# Fitting a nanobody to the exposed strands of CbiX

The nanobody covered a patch of the bacterial cobalamin biosynthesis protein CbiX made up of an N-terminal strand, the neighbouring sheet and a flanking helix. All structures and outcomes here came from prediction, and none was measured.

Target sequence: MDSKKTIKEKIGLLIIDHGSRKREANHMLFEIVKLVRSIKPDLIIYGAHMELAVPTIEDGIKWCIKNGATHIIAHPYMLSPGRHAKEDIPRMINTIVSKKSNITYEVTDPLGVDTRIAELVLKRSGF

Starting nanobody: DVQLQASGGGSVQAGGSLRLSCVASQNLSDDYTLGWYRQVPGSQRERVALIRGDLLVYAGSVEGRFTISRDNAKNSIYLQMNNLKPEDSAVYYCRAMGAGSYWGQGTQVTVSS

The two are predicted to dock like this:
């Protein structure tokens, strides 16, 4: 039986931080979600934490799928490419997605180096 | 550690066709998401087509013109590109995402008017 299925691409962006025991730190991720949504209002976007808080990465993936996503773009909300961004997040997402038959995913680089980050550093430093 | 080798790029006139190939150094399970991305200088790499098991996903700009396929016996994925347009000119990269994430070398596709 030929079961090949072409599905309509619907992007869900999941931004993922480490998670914190401090509620205000976890809330800050969702302030970023809100800002991204204000820039791109039709984007399916949510946040998730690797550990220590809800929503978890699994919760975030489920949320995106429930809201119509067929392709998950996972963004490590971190400054640099460390073990979490390069290994842990990809592995965690692969584990969750391997159990689902109707979605694809990719993991982006973390925030890294960008002129806009350099400008923010100057602004925060009083220049 | 998985190595990916992309090939099949070249120059073609608008309306023409090319077939890209990407060979993996080992078998990849069906839960890997495999695919093709492309990049023009000065722009971010963009997603073109993905395959995971029997699931196929295309960018809107290539839907109906490009077909991704997989041959597990040859550890390969392919991108059949038909009705090529100048805006399809880019370096094309294959990628495997699963327990790890791996990129192939780029292969240049140039479509002239």
């Amino acid at each position: 039986m030929d079961s090949k299925k072409t599905i309509k691409e619907k992007i869900g962006l999941l931004i993922i931080d480490h998670g914190s025991r401090k509620r205000e730190a976890n809330h800050m991720l969702f302030e970023i979600v809100k800002l991204v949504r204000s820039i791109k209002p039709d984007l399916i976007i949510y946040g998730a934490h690797m550990e220590l808080a809800v929503p978890t990465i699994e919760d975030g993936i489920k949320w995106c799928i429930k809201n119509g996503a067929t392709h998950i773009i996972a963004h490590p909300y971190m400054l640099s490419p460390g073990r979490h961004a390069k290994e842990d997040i990809p592995r965690m997402i692969n584990t969750i997605v391997s159990k689902k038959s109707n979605i694809t995913y990719e993991v982006t680089d973390p925030l890294g180096v960008d002129t806009r980050i350099a400008e923010l550093v100057l602004k925060r430093s009083g220049f | 550690d998985v190595q990916l080798q992309a090939s099949g790029g070249g120059s073609v006139q608008a309306g023409g066709s090319l077939r890209l190939s990407c060979v993996a150094s080992q078998n990849l399970s069906d839960d890997y998401t495999l695919g093709w991305y492309r990049q023009v200088p000065g722009s971010q790499r963009e997603r073109v087509a993905l395959i995971r098991g029997d699931l196929l996903v295309y960018a809107g700009s290539v839907e109906g013109r490009f077909t991704i396929s997989r041959d597990n016996a040859k550890n390969s994925i392919y991108l059949q590109m038909n009705n090529l347009k100048p805006e399809d000119s880019a370096v094309y990269y294959c990628r495997a995402m699963g327990a790890g994430s791996y990129w192939g070398q780029g292969t240049q596709v140039t479509v002239s008017s």

Numbering runs sequentially along each chain, without an antibody scheme. Each variant was made by editing the incumbent, the best nanobody up to that point.

## 1. T33S and Y58L

Thr33 in CDR1 grazed target Thr104 and Tyr105, while Tyr58 in CDR2 rested against target Thr6. The pair was predicted to be tolerated but was not kept. Ser33 hydrogen-bonded to the backbone of target Tyr105, whereas Leu58 lost the Thr6 contact, so a gain may have offset a loss.

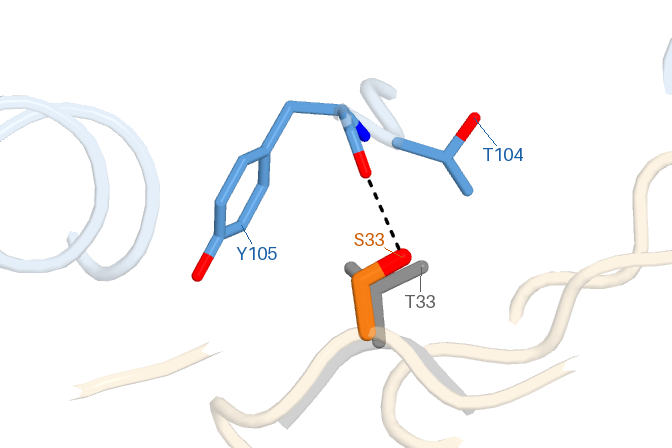
T33S beside target Thr104 and Tyr105, with the old side chain gray, the new one orange and target residues blue. Throughout, dashed lines are the polar contacts of just the one model drawn; the discussion ignores those that don't recur across predictions.

## 2. G98T

Gly98 in CDR3 lay just within reach of target Pro90, Asn94 and Tyr105. The modelled interaction stayed about level, leaving the incumbent in place. Threonine also made only glancing contact, which suggests there was room for it but little to grip.

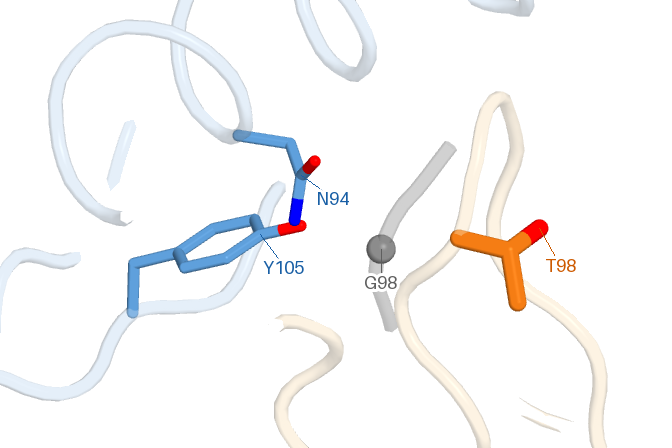
G98T near target Asn94 and Tyr105.

## 3. D31K and M97W

Binder Asp31 leaned on target Ser98, and binder Met97 lay across target Tyr105 and Glu106. This variant tied in the prediction and was set aside. The lysine only brushed target Asn94. Tryptophan kept methionine's partners and bonded to the Tyr105 backbone, without a net gain for the pair.

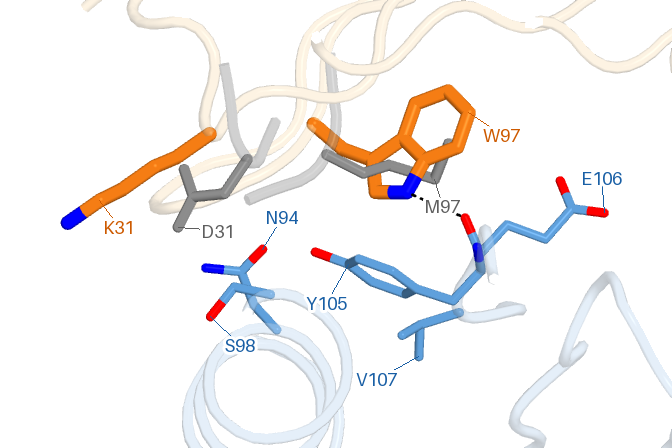
M97W and D31K with target Asn94, Ser98, Tyr105 and Glu106.

## 4. I51R and R52D

In CDR2, Ile51 skimmed target Lys4, while Arg52 hydrogen-bonded to the backbone of target Val97, Lys100 and Ile103. The edits were predicted to be severely damaging. No reliable binding arrangement emerged. Aspartate cannot donate hydrogen bonds to carbonyls at a helix end as arginine can, a plausible cause, although I51R may have contributed.

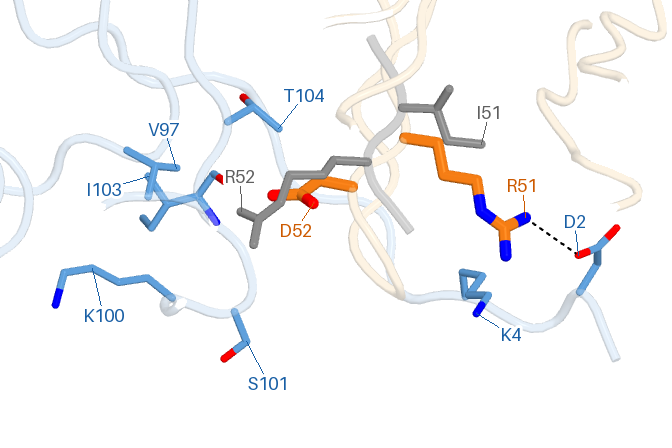
R52D and I51R with target Lys4, Val97, Lys100 and Ile103.

## 5. L50T, R52N and A99Y

Binder Leu50 touched target His71, Arg52 held the target's helix end, and Ala99 in CDR3 grazed target Asn94. The variant came out far behind in the prediction, and its position on the target was uncertain. Asparagine can donate hydrogen bonds but probably lacked arginine's reach, though the three edits were not separated.

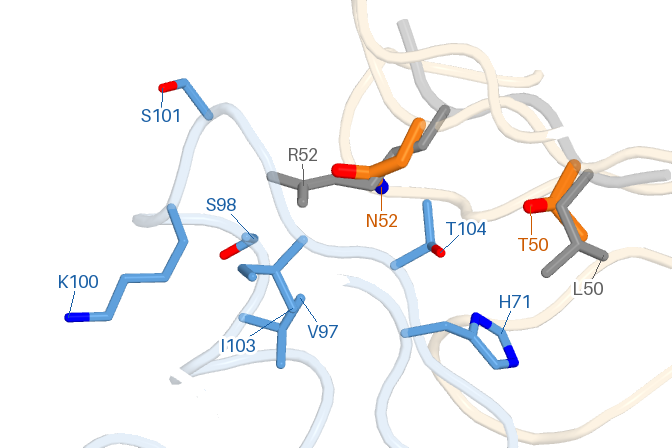
R52N and L50T with target His71, Val97, Lys100 and Ile103.

## 6. D31Q and G98T

Binder Asp31 sat against target Ser98, and Gly98 had only marginal contacts around target Tyr105. Predicted binding hardly moved, so the starting design stayed. Glutamine preserved the Ser98 contact, suggesting that a charge was unnecessary there. Binder Thr98 and Met97 gained backbone bonds to target Tyr105, to no evident benefit.

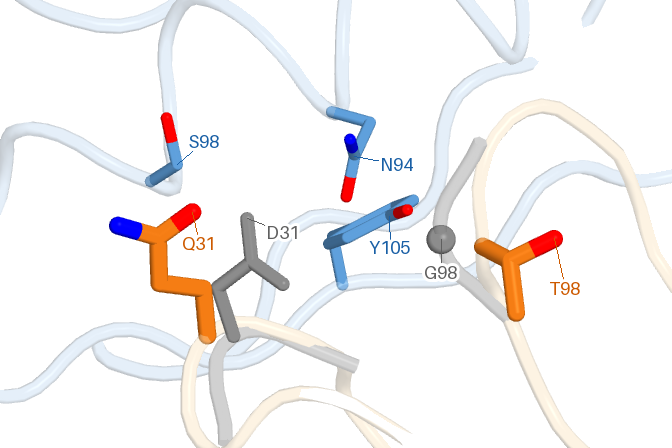
G98T and D31Q with target Asn94, Ser98 and Tyr105.

## 7. L56Y and M97Q

Leu56 in CDR2 paired its backbone with target Lys5 and Ile7, and Met97 in CDR3 covered target Tyr105 and Glu106. The modelled interaction got much stronger, and this variant became the incumbent.

Tyr56 kept the strand pairing and added packing against target Lys4 and Thr6, although binder Asp54 lost its salt bridge to Lys4. Gln97 retained methionine's contacts and hydrogen-bonded to the backbone of target Val107. A broad ring suits a strand's exposed face, and an amide suits unpaired backbone, so either edit or both could explain the gain.

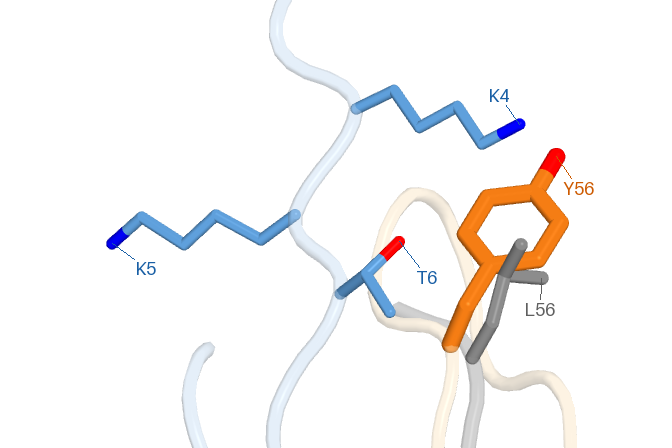
L56Y beside target Lys4, Lys5 and Thr6.

## 8. D54Y and L55F

Binder Asp54 hydrogen-bonded to target Ser3 and Lys5, while Leu55 nestled among target Lys5, Ile7, Asn102 and Ile103. Together the edits were predicted to destabilize the complex greatly. No dependable pose remained to inspect, but two aromatic rings may have crowded the start of the strand pairing.

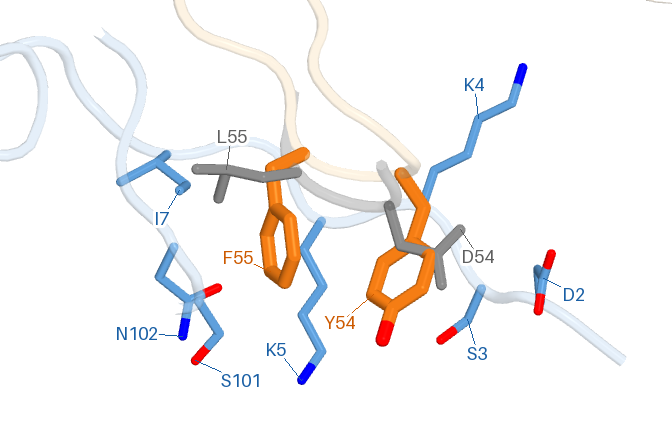
L55F and D54Y with target Ser3, Lys5, Ile7 and Asn102.

## 9. T33N, V57I and G98S

In the incumbent, Thr33 and Gly98 both hydrogen-bonded to target Tyr105, and Val57 touched target Ile7 and Glu9. The modelled interaction got weaker. Asn33 kept its bond and Ile57 reached target Thr104, but the new serine lost glycine's bond, and binder Asp31, Leu50 and Gln97 each shed some packing. The larger side chains may jointly have disturbed the fit.

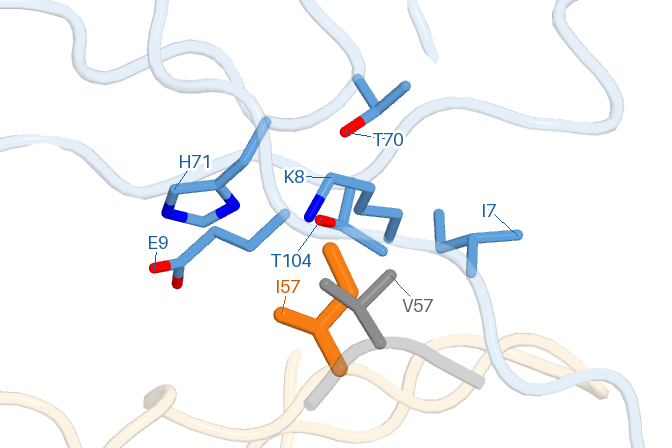
V57I among target Ile7, Glu9 and Thr104.

## 10. R95L

Arg95 in CDR3 formed a salt bridge with target Glu106 and bonded to the backbone of target Val107. Replacing it was predicted to be damaging. Leucine scarcely reached Glu106 and made neither interaction, so this single edit pointed to a need for arginine's length and polar, charged tip.

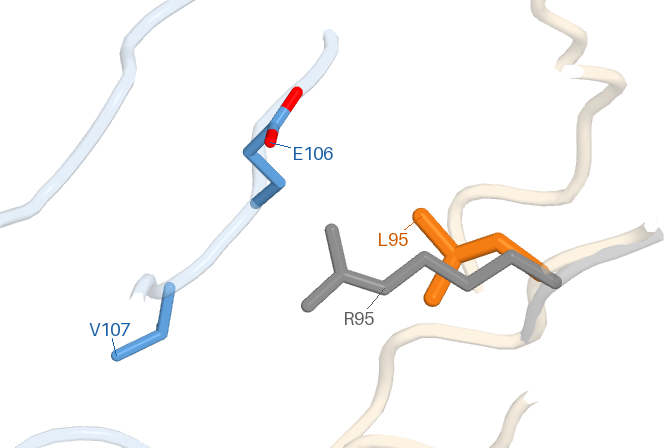
R95L opposite target Glu106 and Val107.

## 11. A99P

Binder Ala99 hovered over the target helix, close to Pro90, Arg91 and Asn94. Proline came out ahead in the prediction and was carried forward. It settled against target Asn94, and across the interface binder Tyr58 gained backbone bonds with target Ile7 and Glu9. The ring probably supplied a little packing while stiffening CDR3 in a suitable shape.

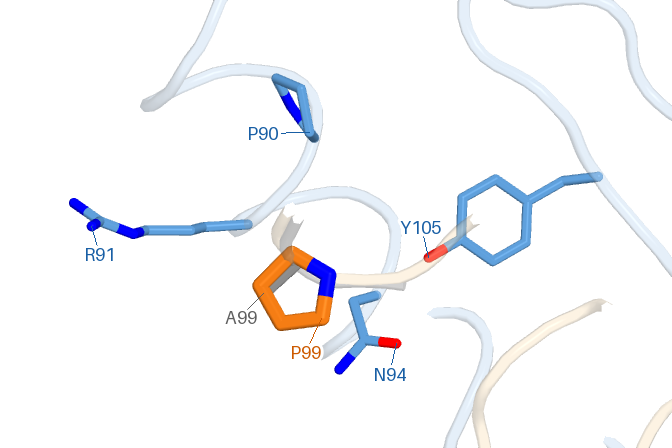
A99P near target Pro90, Arg91, Asn94 and Tyr105.

## 12. L55V and Y56L

Binder Leu55 contacted target Lys5, Ile7, Asn102 and Ile103, and Tyr56 covered target Lys4 and Thr6. The smaller pair was predicted to be tolerated, without displacing the incumbent. Val55 retained target Ile7 and Asn102, and Leu56 kept its strand pairing, though binder Tyr58 lost its backbone bonds. Tyrosine at 56 thus looked dispensable, hinting that Gln97 mattered more in variant 7.

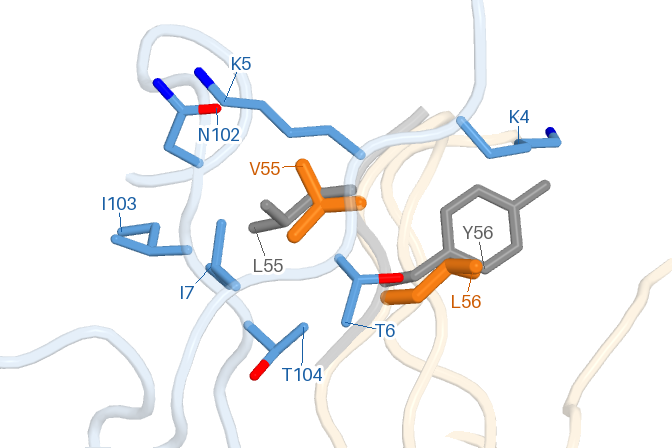
L55V and Y56L with target Lys4, Thr6, Ile7 and Asn102.

## 13. G98I

The backbone of binder Gly98 hydrogen-bonded to target Tyr105. Isoleucine here was predicted to destabilize the complex. It found no lasting contact, and binder Asp31 and Tyr58 lost interactions too. Threonine had been tolerated in the starting loop, so the loop carrying Gln97 and Pro99 may have depended more on glycine's flexibility.

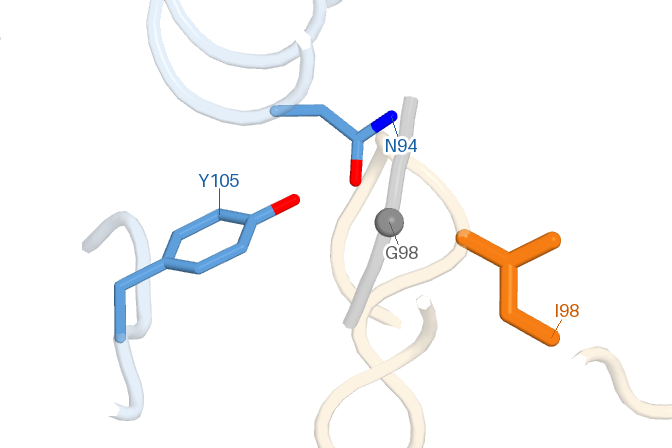
G98I near target Asn94 and Tyr105.

## 14. L55V, Y56L and V57T

Binder Leu55 and Tyr56 lined the target's N-terminal strand, with Val57 against target Ile7 and Glu9. The prediction was essentially unchanged, and the incumbent stood. Thr57 held only Ile7 and binder Tyr58 lost its backbone bonds, but Leu56 stayed paired. Binder Asp54 regained its salt bridge to target Lys4, perhaps compensating.

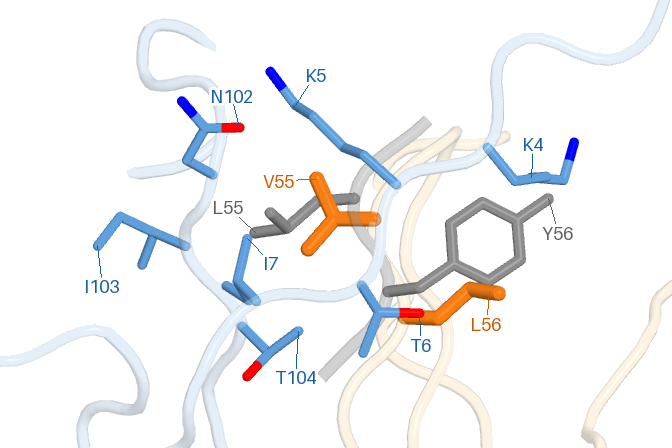
L55V and Y56L beside target Lys4, Lys5, Ile7 and Asn102.

## 15. R52V and Y58I

Binder Arg52 engaged the backbone at the target's helix end, and Tyr58 ran along target Thr6, Ile7 and Glu9. This variant fell far behind in the prediction, with no trustworthy placement. Valine cannot replace arginine's hydrogen bonds. Every variant lacking Arg52 fared similarly, which implicated it, although it was never edited alone.

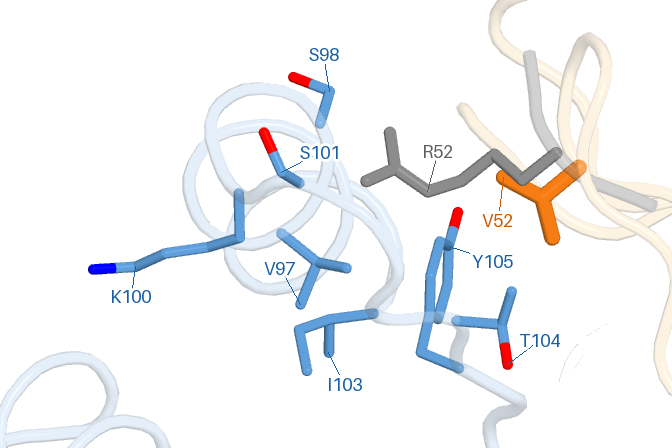
R52V with target Val97, Lys100 and Ile103.

## 16. Y56R and G98L

Binder Tyr56 lay over target Lys4 and Thr6, while Gly98 bonded to target Tyr105. The modelled interaction became much weaker. Both positions kept their backbone bonds, but Arg56 brought positive charge close to target Lys4, and binder Pro99 shifted from target Asn94 toward Pro90 and Arg91. Repulsion, a displaced CDR3 or both were plausible causes.

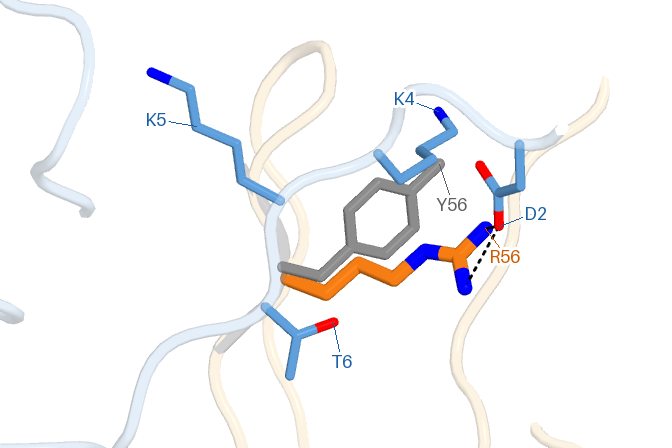
Y56R beside target Lys4, Lys5 and Thr6.

## 17. T33V, L50F and Y56H

Binder Thr33 touched target Thr104 and bonded to Tyr105, Leu50 met target His71 and Thr104, and Tyr56 covered target Lys4 and Thr6. The combination was predicted to be advantageous and became the incumbent.

Val33 and Phe50 kept their packing partners, while His56 added a hydrogen bond to the backbone of target Lys5. Snugger packing around target Thr104, now also reached by binder Val57, may have helped. No edit could be credited alone, and the gain came despite losing the bonds from positions 33 and 98 to target Tyr105 and the salt bridge from binder Arg47 to target Glu106.

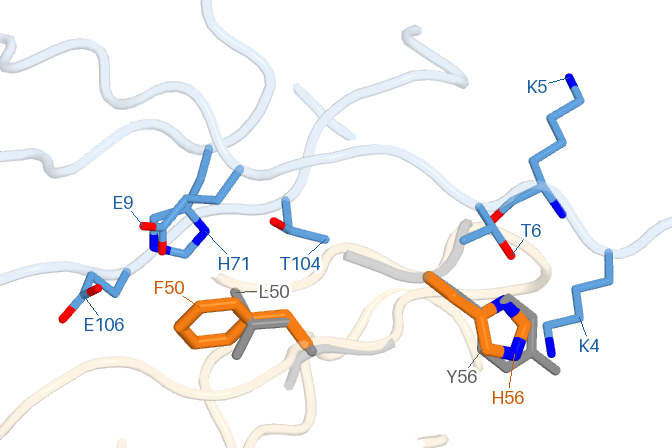
Y56H and L50F with target Lys4, Lys5, His71 and Thr104.

## 18. V57S and Y58G

Binder Val57 contacted target Ile7, Glu9 and Thr104, and Tyr58 covered target Thr6 while extending the strand pairing. The edits were predicted to destabilize the complex severely. Ser57 retained only Ile7, Gly58 made almost no contact, and binder Phe50 and Leu55 came away from target Thr104. Since threonine at 57 and leucine at 58 had been tolerated in other variants, lost bulk and a floppier strand seemed the likely reasons.

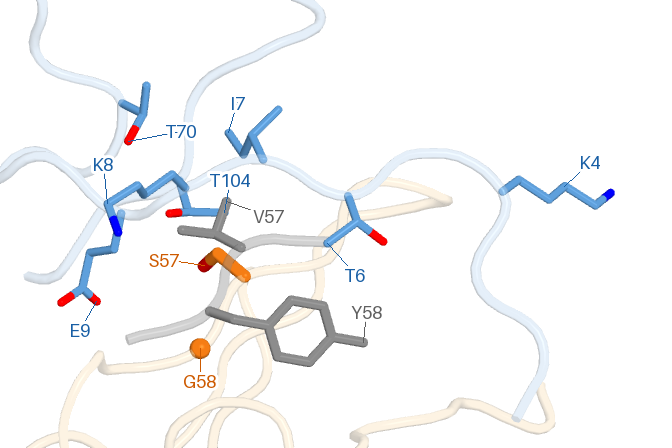
V57S and Y58G with target Thr6, Ile7, Glu9 and Thr104.

## What the predictions favored

The best design was variant 17, far ahead of the start in the prediction and carrying T33V, L50F, L56H, M97Q and A99P.

Final nanobody: DVQLQASGGGSVQAGGSLRLSCVASQNLSDDYVLGWYRQVPGSQRERVAFIRGDLHVYAGSVEGRFTISRDNAKNSIYLQMNNLKPEDSAVYYCRAQGPGSYWGQGTQVTVSS

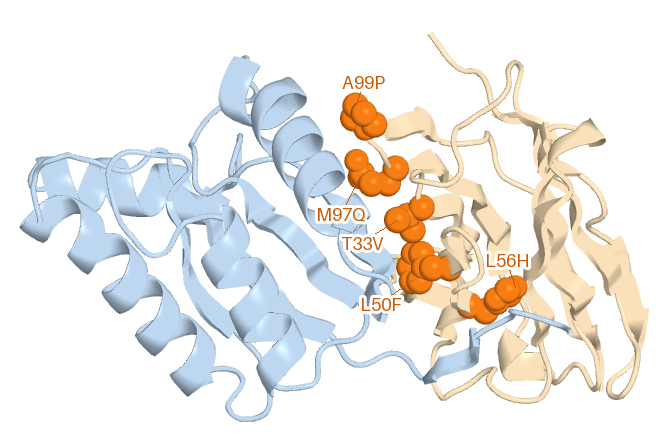
The final complex, with the target pale blue, the binder pale orange and side chains that differ from the start as orange spheres.

The predictions favored a CDR2 that paired its backbone with target Lys5, Ile7 and Glu9. Binder position 56 accepted histidine, tyrosine or leucine, with moderately sized side chains at 55 and 57 and a substantial one at 58. Hydrophobic residues at 33 and 50 suited the patch around target Thr104.

Elsewhere they favored long polar binder side chains: Arg52 for the backbone at the helix end, Arg95 for target Glu106, and Gln97 for the backbone of target Val107. Gly98 and Pro99 completed the preferred CDR3.

The clearest things to avoid were leucine at 95 and isoleucine at 98. Combined edits also argued against replacing Arg52, placing aromatics at both 54 and 55, bringing positive charge near target Lys4, and stripping 57 and 58 of their bulk.